The target is an ASD2 domain-containing protein from Amphimedon queenslandica.

Target sequence: MSGKMLHLALDIILSDVKMTEKSLIDFHSFNSNCINKDELYRSIFEQDKQLNIIKKRKEYIERRLETPESKLKVKLVTRGKLINKIFKSKKSETQYFRTSLLMKAGREEALVEYKKEIELLQENISITSEQLLMSEKGNIE

Starting minibinder sequence: PSEEEQRDYEDLLFDILDILAPILVMADQAESKEELEEILEDLERLAIEALKEIKSAQKELGIDDPETLEKFEKKFKKAKEKIKKKLQ

Structure prediction before any mutation:
């Protein structure tokens, strides 16, 4: 897969992760201004929500890579049924399948990036939680 | 909804993204205006059918998730605008 195609595939697959990076930046900026406990709780909640999304996305991609198309089941809508409604020319449909096959490497790269983002988010949740704990100890006084 | 039903709903959302990604790659690699126009039509149909499927799934499973519909509408709008800009 060309570097350009891989980069584009990763941008699409990682779009939800960009939101996670924004949350980290917002938290850091917020902490510099002596935030209150409610804001720390809200930050932890939002980060945990994003962590769950990334984990589920990673699990989906793992299943997608491990399971042949014939065994992949979507109870509500089959992939083939949706694809049949989208592509009206055989040329476009054929190009779609070729492109999707080439993006397998892109999905593998997305797993690497999801692992990195999970680790970063887990670390920041830990830091935020520790700050909250220290804030609560200070209030006991 | 059950844990299985919630997973099925989320898998539908991820399937839609996994279909959208190759279409956008095709648009990026298109060599002619005619090819781009056909890809834009395919994307328009994806947008219509995907939003219908999300709405139907939410109704059938009793899931109240209007934020997801809004997110997907925005993703499709941005994708279509990107292709339309290349056609200019």
């Amino acid at each position: 897969m060309s570097g350009k195609m891989l980069h584009l595939a990763l941008d699409i697959i990682l779009s939800d992760v960009k939101m996670t990076e924004k949350s980290l930046i917002d938290f850091h900026s917020f902490n510099s201004n002596c935030i209150n406990k409610d804001e720390l709780y809200r930050s932890i909640f939002e980060q945990d929500k994003q962590l769950n999304i990334i984990k589920k996305r990673k699990e989906y991609i793992e299943r997608r890579l491990e399971t042949p198309e014939s065994k992949l089941k979507v109870k509500l809508v089959t992939r083939g049924k949706l694809i049949n409604k989208i592509f009206k020319s055989k040329k476009s449909e054929t190009q779609y399948f070729r492109t999707s096959l080439l993006m397998k490497a892109g999905r593998e790269e997305a797993l690497v990036e999801y692992k990195k983002e999970i680790e970063l988010l887990q670390e920041n949740i830990s830091i935020t939680s520790e700050q909250l704990l220290m804030s609560e100890k200070g209030n006991i006084e | 909804p059950s844990e299985e039903e919630q997973r099925d709903y989320e898998d539908l959302l991820f399937d839609i993204l996994d279909i959208l990604a190759p279409i956008l790659v095709m648009a990026d690699q298109a060599e002619s205006k005619e090819e781009l126009e056909e890809i834009l039509e395919d994307l328009e149909r994806l947008a219509i059918e995907a939003l219908k499927e999300i709405k139907s799934a939410q109704k059938e499973l009793g899931i109240d998730d209007p934020e997801t519909l809004e997110k997907f509408e925005k993703k499709f709008k941005k994708a279509k605008e990107k292709i339309k800009k290349k056609l200019q």

All structures and binding changes here are computed predictions, not laboratory measurements.

## Trial 1: D11Y

For D11Y, the model expects binding to stay about the same. In the binder's first helix, D11 packs against target Y60 and forms a salt bridge with target R63. Tyrosine gives up the bridge but reaches target T67 and L72, so added packing may offset the lost charge pair. The starting design is retained.

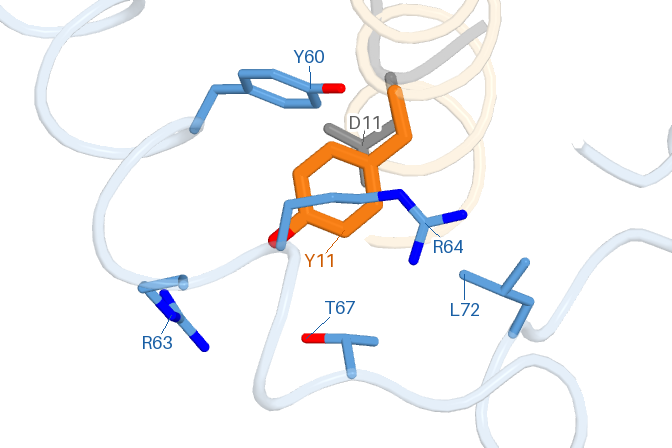
D11Y near target Y60, R63, T67 and L72, with the old side chain gray, the new one orange and target residues blue. These views use one predicted model apiece and draw its polar contacts as dashes; the discussion ignores those that don't recur across predictions.

## Trial 2: R45Y

R45Y gives a better predicted binder. In the second helix, R45 lies against target I86 and K88 and hydrogen-bonds to the I86 backbone. Tyrosine loses that bond but keeps both packing partners, while binder I23 gains contact with target Y96. A neutral ring plausibly suits a hydrophobic patch flanked by lysines. R45Y is carried forward.

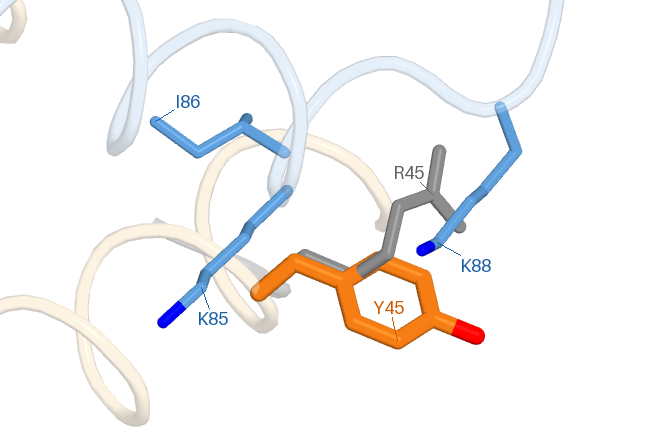
R45Y beside target K85, I86 and K88.

## Trial 3: A21L/D28F

After A21L/D28F, the binder is predicted to lose much affinity relative to the best design so far. In the first helix, A21 only grazes target I12, I13 and M103. Leucine packs against M103, but F28 loses the aspartate's contact with target L8, and the binder shifts. The added bulk may fit poorly, though neither substitution is tested alone.

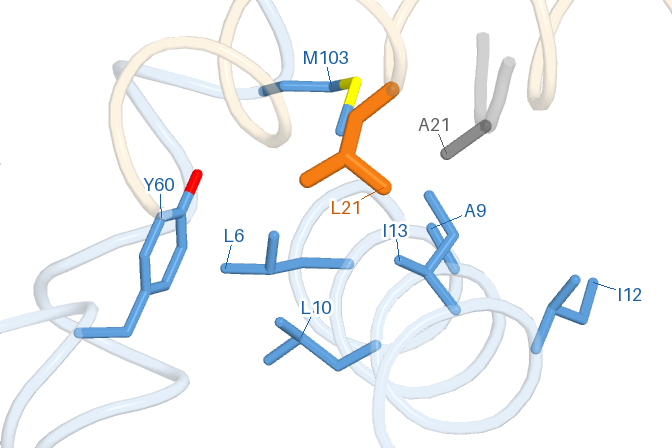
A21L among target I12, I13 and M103.

## Trial 4: F14S/D18E/E38Y/L46V

The F14S/D18E/E38Y/L46V variant performs far worse in the prediction than the best design so far. Beforehand, F14 rests on target K56, R57 and Y60, D18 pairs with target R57, R79 and R107, L46 touches target I86, and E38 contributes little contact. The variant cannot be placed reliably, so its contacts are unknown. Removing the ring and disturbing the charge pairs are both plausible causes.

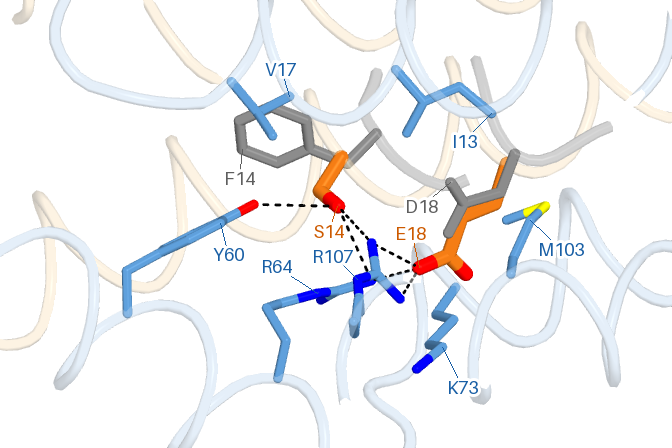
F14S and D18E with target Y60, R64 and R107.

## Trial 5: D18Y/A21Y/Y45D/E49W

Given D18Y/A21Y/Y45D/E49W, the variant is expected to bind far less well than the best design so far. Y18 and Y21 find new packing, including against target I13, and W49 meets target L82. However, the salt bridges of D18 and E49 disappear, D45 leaves target I86 and K88, and the binder moves. Extra aromatic surface apparently cannot compensate.

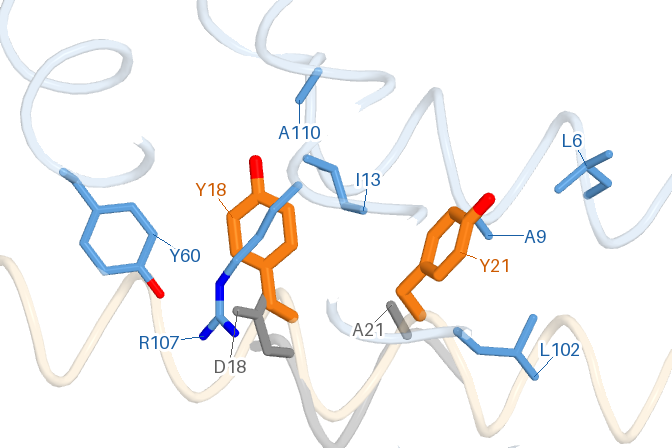
D18Y and A21Y near target I13, Y60, L102 and R107.

## Trial 6: D8E/E49D

In this model, D8E/E49D appears to leave the binder worse at binding the target. Position 8 goes from brushing target K75 and L76 to having no stable contact. In the second helix, D49 still touches target K85 but loses the glutamate's salt bridge. The shorter acid may lack the reach, although D8E could also contribute.

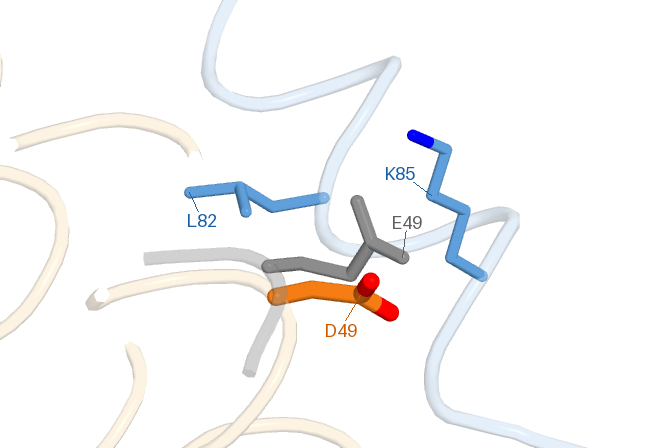
E49D beside target L82 and K85.

## Trial 7: M26A

For M26A, the model expects binding to fall sharply. Late in the first helix, M26 spreads across target Q95, Y96 and T99, whereas alanine reaches only Q95. Neighboring binder V25 also loses target M103. This single substitution suggests that the patch needs a long side chain to cover it.

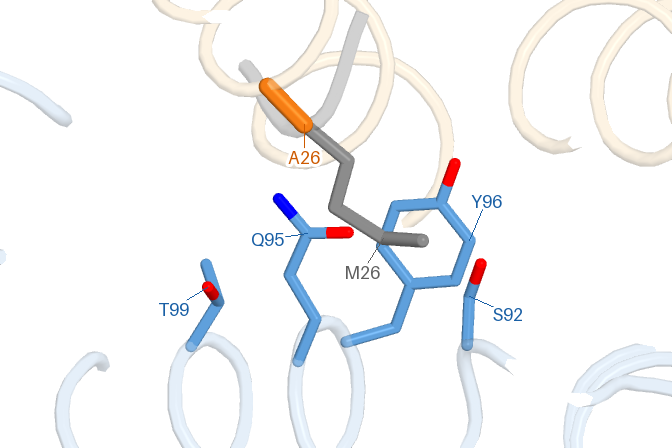
M26A facing target Q95, Y96 and T99.

## Trial 8: Y45R/K75R

Y45R/K75R yields a better predicted binder. R45 regains its hydrogen bond to the target I86 backbone. In the third helix, R75 scarcely meets target S15, to which lysine was hydrogen-bonded, while binder D18 gains a salt bridge with target R64.

This variant differs from the start only by K75R, which points to that substitution as helpful, though its own contacts do not explain why. It becomes the best design so far.

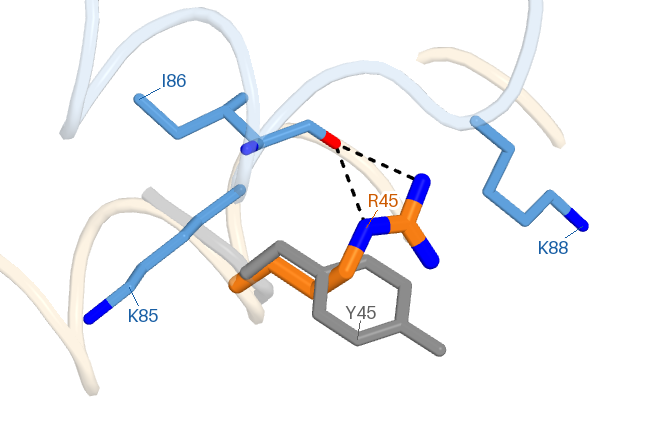
Y45R next to target K85, I86 and K88.

## Trial 9: E10D/L12Y/E41S/K71P

After E10D/L12Y/E41S/K71P, the binder shows a large predicted loss in affinity. The pose changes, and D10 trades the salt bridge with target K56 for contact with target M1. Y12 gains packing against target L72 and L76, while position 41 stays off the interface. P71 moves from target M19 to H7 and may distort the third helix, since proline cannot donate a backbone hydrogen bond. No single cause is isolated.

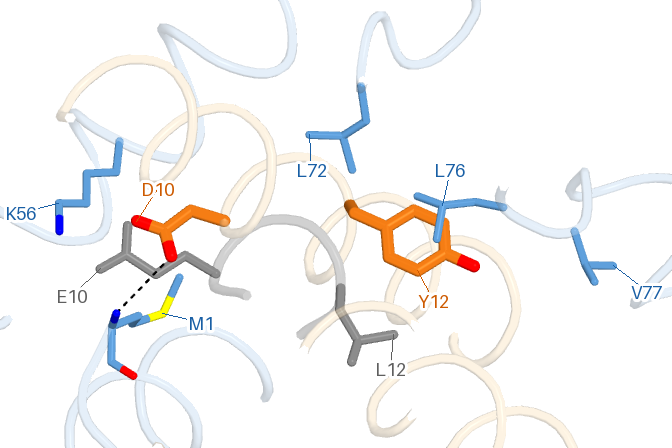
E10D and L12Y with target M1, K56, L72 and L76.

## Trial 10: R45V

The R45V variant is computed to perform worse than the best design so far. Valine still touches target I86 but loses the backbone hydrogen bond and the contact with target K88. Arginine and tyrosine both span I86 and K88, so reach probably matters here.

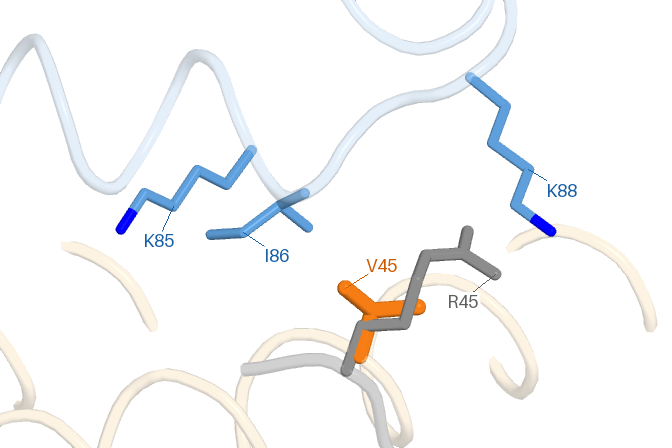
R45V alongside target I86 and K88.

## Trial 11: P22T

Given P22T, the variant is expected to fall short of the best design so far. Threonine keeps all of proline's target partners: Y96, T99, S100 and M103. These contacts do not explain the decline. Proline may fit more snugly or shape the first helix, as binder D18, I23 and D28 each lose a packing contact without it.

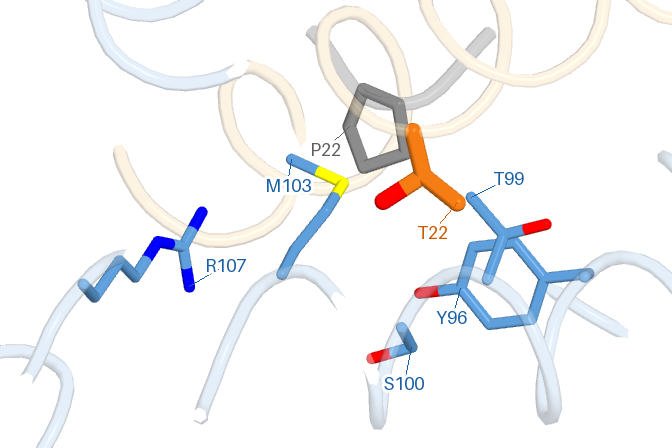
P22T against target Y96, T99, S100 and M103.

## Trial 12: L46I/E67G

In this model, L46I/E67G appears to leave the binder much worse at binding. Position 46 touches target I86 either way, and position 67 has no lasting target contact, so the contacts offer little explanation. Glycine may destabilize the third helix, or isoleucine's branching may disturb packing in the second.

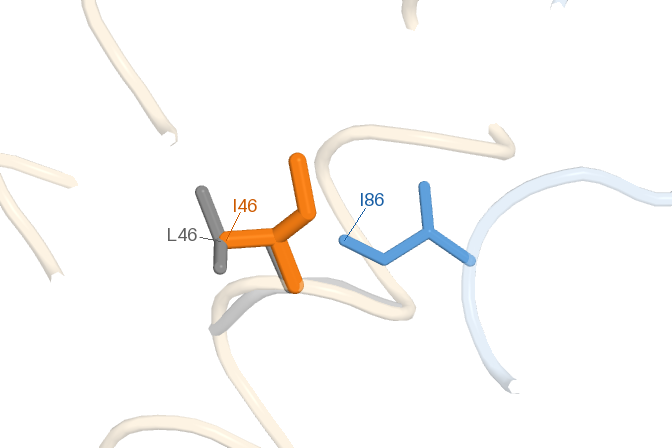
L46I beside target I86.

## Trial 13: F14A/M26L/D42I/R45E

For F14A/M26L/D42I/R45E, the model expects binding to drop steeply. A14 loses target K56 and R57, L26 loses target T99, and E45 keeps only target I86. I42 adds I86 to its contact with target F87, but the binder shifts. Reduced coverage at 26 and 45 echoes trials 7 and 10, without establishing either as the cause.

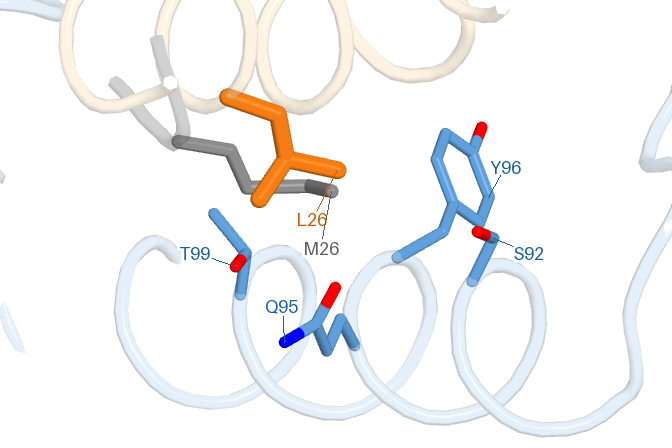
M26L facing target Q95, Y96 and T99.

## Trial 14: D28Q/E53P

D28Q/E53P produces a much worse predicted binder. Q28 loses contact with target L8. E53 packs against target V77 and pairs with target K81, whereas proline just skims target L82 and may bend the second helix. The binder repositions, and its E10 and F14 both leave target K56.

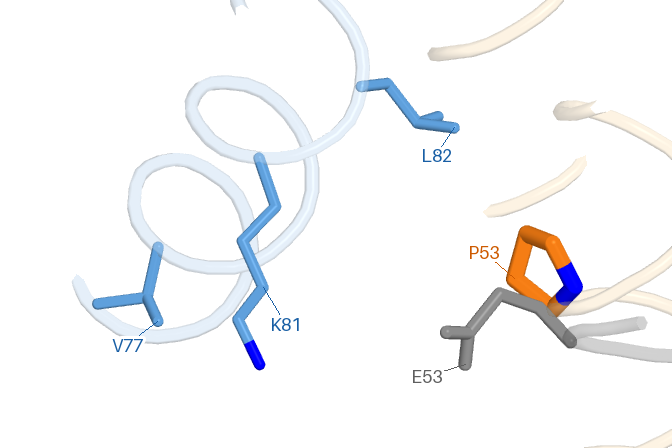
E53P near target V77, K81 and L82.

## Trial 15: L17E/I39V/D42N/R45Y

After L17E/I39V/D42N/R45Y, the binder shows a predicted gain in affinity over the best design so far. Y45 again covers target I86 and K88, N42 keeps the contact with target F87, and position 39 remains off the interface. E17 loses target M19 and sits near the like charge of target D16, which would normally be unfavorable. Trial 2 makes R45Y a plausible contributor, but the effects are not separated here. All four substitutions are carried forward.

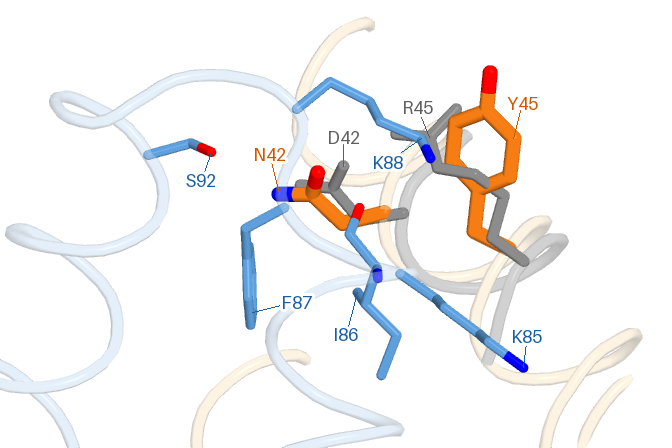
D42N and R45Y with target I86, F87 and K88.

## Trial 16: D15I/I19V/M26N/R75Y

The D15I/I19V/M26N/R75Y variant is modelled to bind far worse than the best design so far. I15 cannot keep the aspartate's hydrogen bond to target Y60 or its salt bridge with target R79. V19 loses packing against target L82 and Y96, and N26 retains only target T99. Y75 turns from target S15 to I13. Losing both charge pairing and hydrophobic coverage probably outweighs the new contacts.

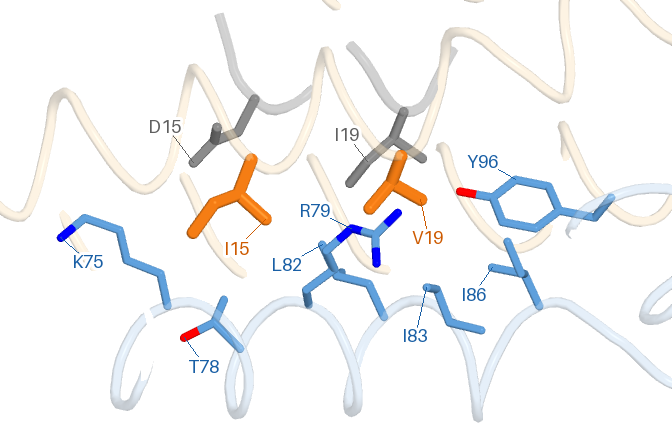
D15I and I19V near target R79, L82, I83 and Y96.

## Overall best design

The best design comes from trial 15 and carries L17E/I39V/D42N/R45Y/K75R. It has a confidently predicted interface and is expected to bind far better than the start.

Final sequence: PSEEEQRDYEDLLFDIEDILAPILVMADQAESKEELEEVLENLEYLAIEALKEIKSAQKELGIDDPETLEKFEKRFKKAKEKIKKKLQ

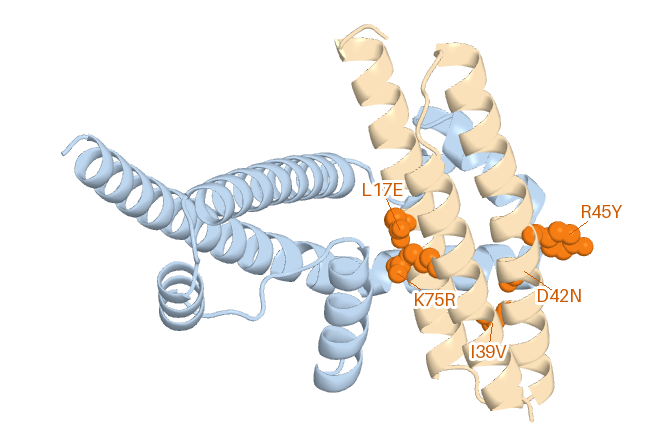
The final complex, with the target pale blue, the binder pale orange and side chains that differ from the start as orange spheres.

## What the predictions favor

The binder's first helix carries most of the interface. The predictions favor acids at E10, D15 and D18, facing target K56, R64, R79 and R107, with the F14 ring against target Y60. This evidence comes from combined substitutions. Position 11 tolerates tyrosine.

Further along, I19, P22, V25 and M26 cover the target surface around Y96, T99 and M103. Single substitutions support keeping proline at 22 and the long methionine at 26.

In the second helix, the predictions favor a side chain at 45 that spans target I86 and K88, with tyrosine preferred in the direct comparison. Glutamate at 49 reaches target K85. In the third helix, arginine is favored over lysine at 75, for reasons that remain unclear.

The predictions argue against shortening residues 26 or 45. More tentatively, they disfavor bulk at 21, removing or resizing the salt-bridging acids other than D11, and introducing proline or glycine into the second and third helices.